# Substitutions in a minibinder against a Candidatus Kentron copper(I)-binding protein

The target was a copper(I)-binding protein from an unclassified Candidatus Kentron, or possibly one domain of it. Its site comprised methionine- and histidine-rich β-strands and their adjoining loops, and the binder was a 79-residue miniprotein. All structures and outcomes described here were predicted computationally, and none was measured.

Target sequence: MRTIVISLLLVVWTATGCTMDRSEADITITDPWIREAPPGANALAGYMLLRNRSDTDINLVNAEGPDFDTIMFHETITRSGMATMVHLEQIRIPGQKQIAFQPGGMHLMLMQPKRNLTVGDESTIILTFAGGKEVIAEFKVRKSSSNHTTISGDSNTNSKHH

Starting binder sequence: MLFKGITYIYIEYGEGKEYGIKILSYDEETKIVKAIIKNLSDPKNSKPVEVEVEVSNDGFTVFLGVVALKAIKKLEELQ

Computed backbone of the complex, before any changes:
Amino acid sequence: MRTIVISLLLVVWTATGCTMDRSEADITITDPWIREAPPGANALAGYMLLRNRSDTDINLVNAEGPDFDTIMFHETITRSGMATMVHLEQIRIPGQKQIAFQPGGMHLMLMQPKRNLTVGDESTIILTFAGGKEVIAEFKVRKSSSNHTTISGDSNTNSKHH
Amino acid sequence: MLFKGITYIYIEYGEGKEYGIKILSYDEETKIVKAIIKNLSDPKNSKPVEVEVEVSNDGFTVFLGVVALKAIKKLEELQ
Repeated sequence: MRTIVISLLLVVWTATGCTMDRSEADITITDPWIREAPPGANALAGYMLLRNRSDTDINLVNAEGPDFDTIMFHETITRSGMATMVHLEQIRIPGQKQIAFQPGGMHLMLMQPKRNLTVGDESTIILTFAGGKEVIAEFKVRKSSSNHTTISGDSNTNSKHH
Repeated sequence: MLFKGITYIYIEYGEGKEYGIKILSYDEETKIVKAIIKNLSDPKNSKPVEVEVEVSNDGFTVFLGVVALKAIKKLEELQ
């Protein structure tokens, strides 16, 4: 049991490292990306994973960036020839929980791009939370070929979209 | 199928605002969507309106979002 006790003490020392990060790491953004669209697109879709590492609820209340006129939060569900959309004024992330923005669900609507964004580009987006905290992330532009499956009419896998 | 199998959009937009949008057609060369939009929150005081909106997107979800937002804007311009 001596080795296990030593390992537990190492876990305690690891927790000391968390003290150094607590003021800036309460909100973590993982894998921020933008799906590429043709030049002149009216909007792009943005995705990310938001984790609340604090013990209190947080609310994402705004997003903005220099490359877009407006950024909105949307959720879209499709079924039986119908799309149901919710324009979200804010997004609550409970303490110690996470919210995923992903294709087929919740996303950033990045309205009226001010420049052409192509694969490999980055776009700065500032997320604002209730209480005024801001988190800045670099969203990477990608092709969404791996997740782009048509809901219907996909009868042949030979000619995939990019 | 009509644009990837979707013919109808229901959207909740802000507190208490609901819209129904029936997609009639999409011309991929001109990027024009023809649709009928109705304010569902006050059906007695709102009539369906035919609208045309340009949508230059190829992403399925973003395309539908732009259709909805532009159709709402056109309806609000007509009151």

The binder's first strand paired through backbone hydrogen bonds with the target segment from Gly81 to His87. A binder loop lay beside target Arg35 and Asn42, and the following helix covered a face that included target Ala45, Met72 and Met109. Each candidate was made from and compared with the parent, the best design up to that point.

## The paired strand and the helix face

Glu12Asn/Tyr13His/Asn57Asp/Val66Thr lowered predicted affinity sharply. In the parent, binder Glu12 and Tyr13 met target Met85 to His87, while binder Asn57 and Val66 both engaged target Asn42. The candidate could not be placed reliably on the target, and the loss could not be assigned to any one substitution.

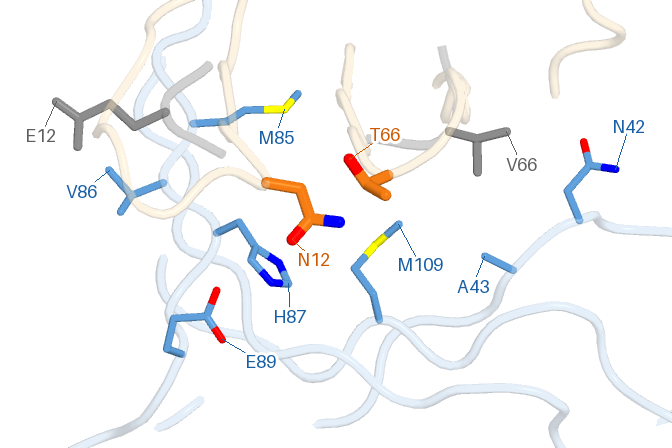
Glu12Asn and Val66Thr overlaid on the parent's pose near target Met85, His87 and Asn42, with old side chains gray, new ones orange and target residues blue. In every panel, a dashed line is a polar contact in that particular model; the discussion ignores those that don't recur across predictions.

With Tyr10Thr/Glu12Leu/Val62Ile/Val66Phe, predicted affinity also fell steeply. Binder Tyr10 had rested on target Met82 and Thr84, and binder Val62 on target Ala43, Ala45 and Met109. No dependable complex emerged. Reduced strand packing and a crowded helix face were both plausible causes.

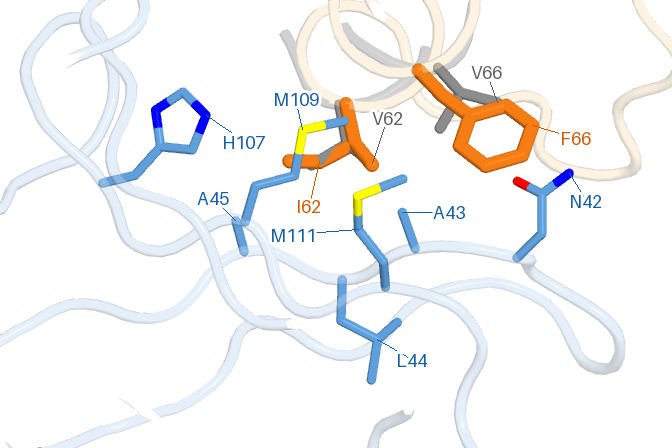
Val62Ile and Val66Phe beside target Asn42, Ala43, Ala45 and Met109.

Gly65Val brought a fall in predicted affinity. This helix glycine had only grazed target Met85 and Met109, and with valine the binding arrangement became uncertain. The helix probably passed too close to the target to admit a branched side chain.

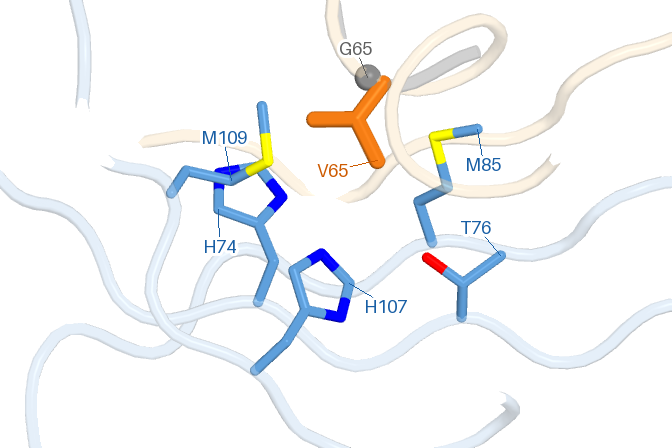
Gly65Val among target His74, Met85, His107 and Met109.

Predicted affinity dropped far below the parent's with Lys4Ser/Ile6Ser/Phe60Val/Val62Phe. Binder Lys4 had lacked a stable contact, but Ile6 had leaned on target Thr78, Gly81 and Met82, and binder Phe60 on target Thr78 and Ile151. The new complex was poorly defined. Trimming those hydrophobic groups, or forcing a ring against the target alanines opposite binder Val62, could have been responsible.

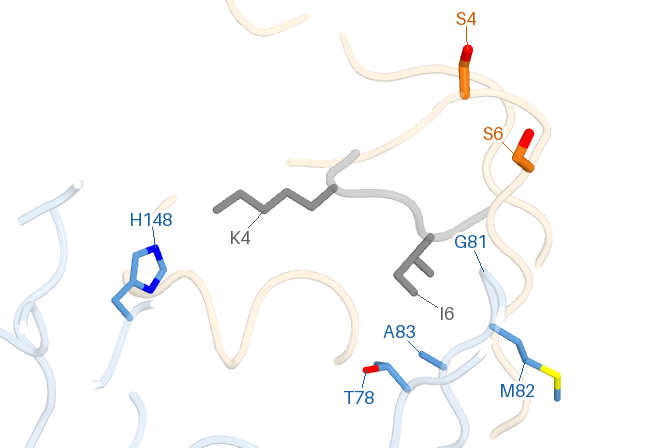
Ile6Ser and Lys4Ser overlaid on the parent's pose, with target Thr78, Gly81 and Met82.

## Around target Asn42 and Met85

Asn57Ile reduced predicted affinity. The binder asparagine had touched target Ala41 and hydrogen-bonded to the backbone of target Asn42 and Ala43. An isoleucine side chain cannot form such bonds, and the candidate had no reliable placement, suggesting that a bulky nonpolar group was ill suited to this stretch of backbone.

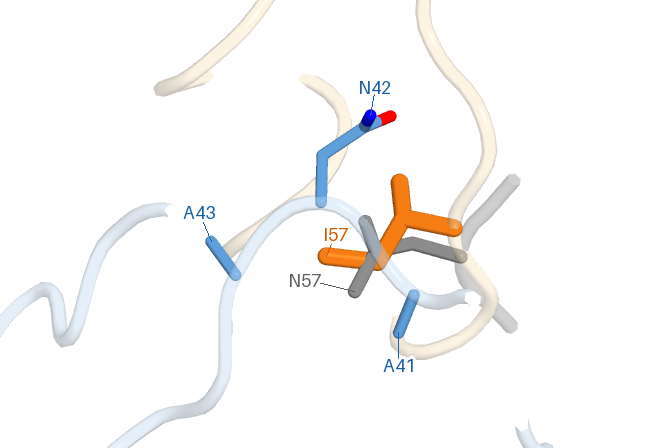
Asn57Ile next to target Ala41, Asn42 and Ala43.

Under Val55Leu, predicted affinity fell. The valine had brushed target Asn42, whereas leucine held no lasting contact. Binder Ser56 also lost its hydrogen bond to target Asn42, and binder Asn57 its bonds to the target backbone, so the larger side chain may have shifted the loop.

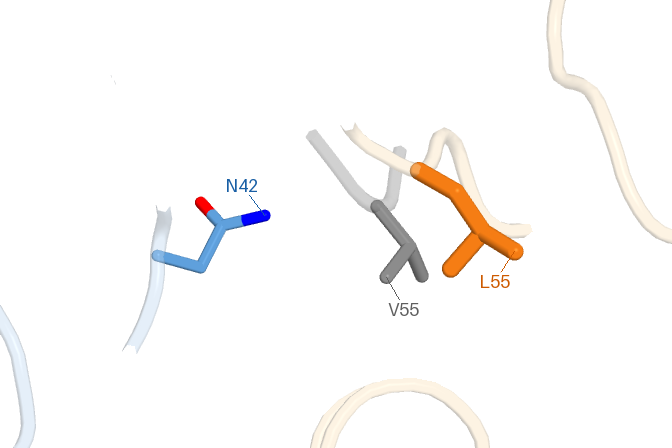
Val55Leu with target Asn42.

Ile9Glu caused a large fall in predicted affinity. The isoleucine had lain against target Met85, and the glutamate candidate could not be positioned with confidence. Placing a charge against a nonpolar methionine probably sacrificed hydrophobic packing and added a desolvation cost.

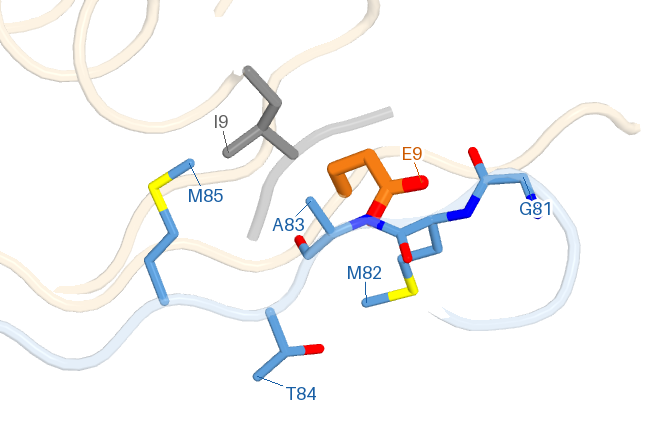
Ile9Glu overlaid on the parent's pose, along target Gly81 to Met85.

## The binder loop and the target segment from Arg35 to Asn42

Gly59Asp raised predicted affinity. Glycine had made only marginal contact with target Arg35, whereas aspartate lay against it and formed a salt bridge. This charge pairing was the likely source of the gain, and the candidate became the parent.

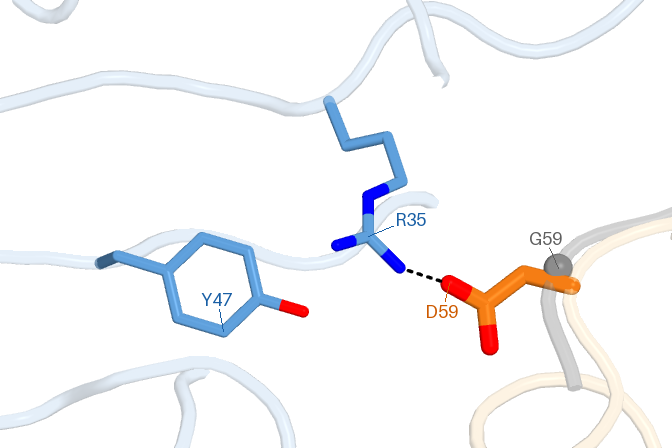
Gly59Asp with target Arg35 and Tyr47.

Glu54Tyr left predicted affinity about level. Both side chains, on the binder's fourth strand, merely skimmed target Asn42, consistent with a peripheral position. The substitution was not retained.

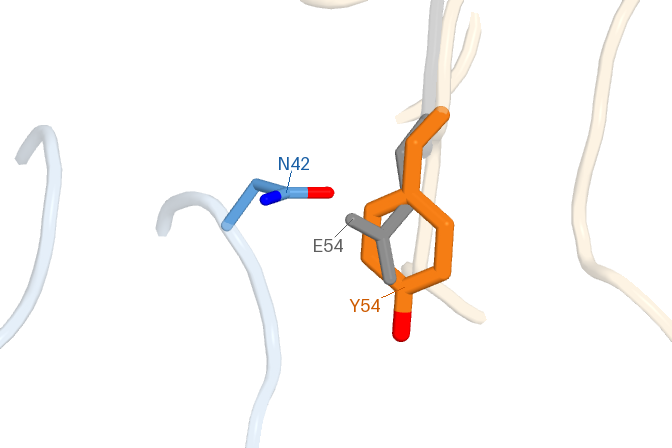
Glu54Tyr near target Asn42.

Predicted affinity was also essentially unchanged by Ser56Val. Valine added packing against target Gly40 and Ala41 and kept a hydrogen bond from its backbone to target Asn42. However, binder positions 56 and 57 both lost their bonds to that residue's backbone. These effects may have cancelled, and the parent was kept.

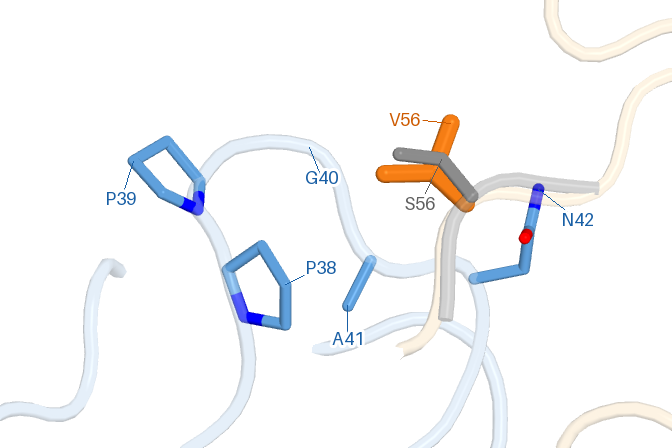
Ser56Val beside target Gly40, Ala41 and Asn42, with the parent overlaid on the candidate's pose.

Gly5Gln/Tyr10His/Val55Asn/Ser56Asn lowered predicted affinity. Binder His10 preserved the strand pairing but not tyrosine's packing against target Met82 and Thr84. Binder Asn56 turned from target Asn42 to Pro38 and Pro39, and binder Asn57 lost its hydrogen bonds to the target backbone. Either the strand or the loop could have accounted for the decline.

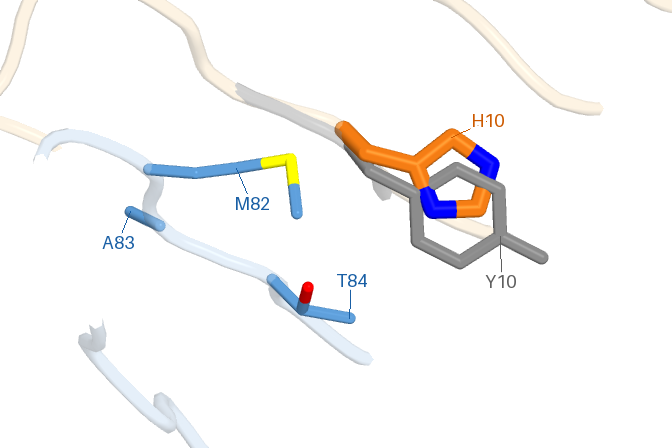
Tyr10His opposite target Met82, Ala83 and Thr84.

## The start of the helix, the loop and the paired strand

With Phe60Leu, predicted affinity rose, and the candidate became the parent. Phenylalanine had by then only glanced off target Thr78, and leucine had no consistent target partner, although neighbouring binder Thr61 gained packing against target His107. The benefit seemed indirect, perhaps arising from better seating of the helix.

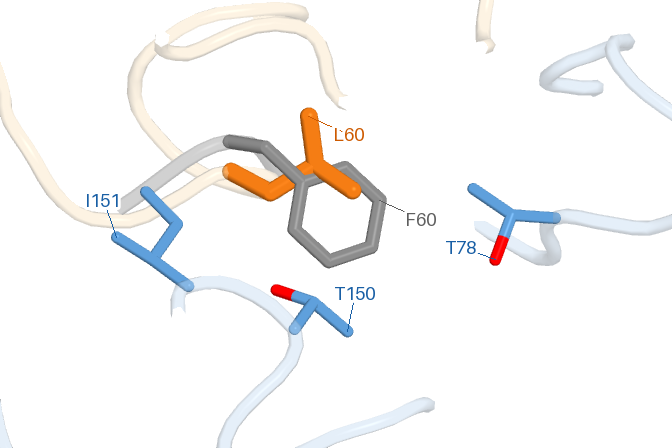
Phe60Leu with target Thr78, Thr150 and Ile151.

A steep fall in predicted affinity followed Glu12Ser/Asn57Leu/Asp59Gln/Leu60Tyr. The substitutions removed the charge that had paired with target Arg35 and the amide that had bonded to target Asn42 and Ala43. No trustworthy arrangement was obtained, and the individual contributions remained unresolved.

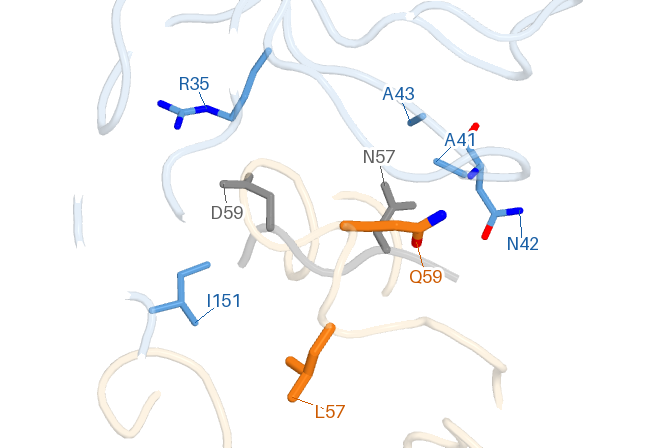
Asp59Gln and Asn57Leu near target Arg35, Asn42 and Ala43.

Leu60Tyr alone lowered predicted affinity. Neither residue touched the target consistently, so contacts did not explain the result, although leucine had now outperformed both aromatic residues at this position.

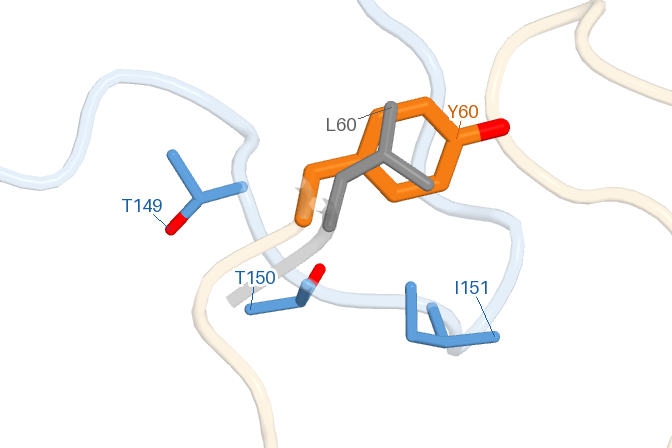
Leu60Tyr with target Thr149, Thr150 and Ile151.

Tyr8Arg/Glu12Leu/Ser56Tyr/Asn57Ser raised predicted affinity and was carried forward. Binder Arg8 and Leu12 maintained the backbone pairing, and Arg8 still rested on target Met82, although the contact with target Val86 was lost. Binder Tyr56 lay against target Pro38 and Gly40 and gained a backbone-to-backbone bond with target Asn42, while binder Ser57 made no persistent contact. Aromatic rings pack well on proline, which may have offset the lost Asn57 bonds, but no substitution in this set was tested alone.

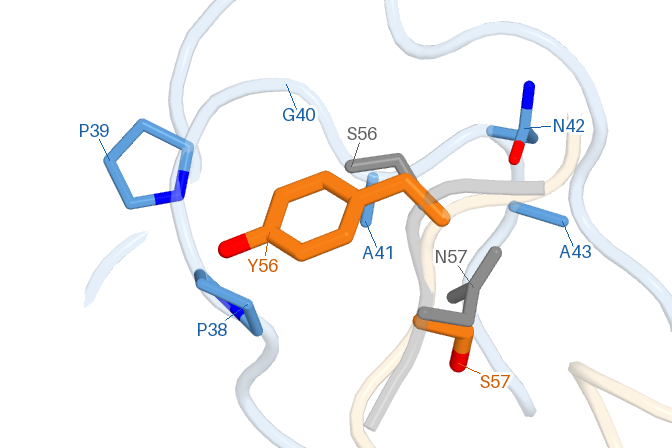
Ser56Tyr and Asn57Ser along target Pro38 to Ala43.

## The interface as a whole

The best design carried Tyr8Arg/Glu12Leu/Ser56Tyr/Asn57Ser/Gly59Asp/Phe60Leu. Its predicted affinity was far above that of the starting binder, and its interface was modelled with confidence.

Final binder sequence: MLFKGITRIYILYGEGKEYGIKILSYDEETKIVKAIIKNLSDPKNSKPVEVEVEVYSDDLTVFLGVVALKAIKKLEELQ

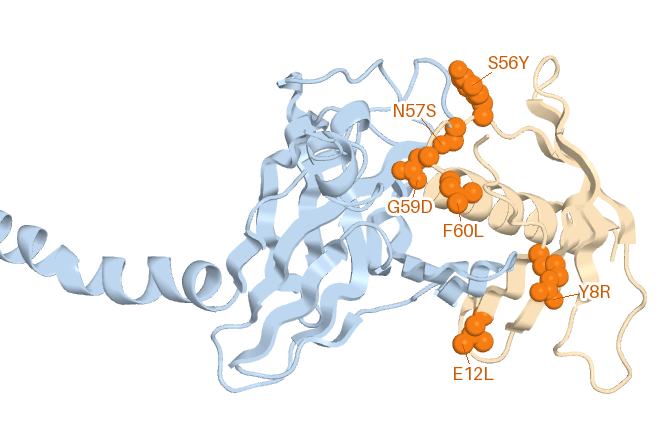
The final complex, with the target pale blue, the binder pale orange and side chains that differ from the start shown as orange spheres.

The predictions favored a binder strand paired with target Gly81 to His87, with hydrophobic Ile9 and Ile11 against target Met85, and binder Ile6 and Tyr10 against target Met82. Binder positions 8 and 12 bonded through the backbone and accepted different side chains in the best design. In the binder loop, the preferred arrangement had aspartate at 59 facing target Arg35, valine at 55, and backbone bonding from 56 to target Asn42. Tyrosine at 56 over target Pro38, with serine at 57, was supported only as part of a combination.

On the binder helix, the favored design had leucine at 60 and glycine at 65. It kept Thr61 against target His107, Val62 against target Ala43 and Ala45, Val66 against target Asn42, and Leu69 against target Met72, His74 and Met111. The predictions argued against an acidic residue at binder position 9, leucine at 55, a bulky nonpolar group at 57, an aromatic ring at 60 and a branched side chain at 65.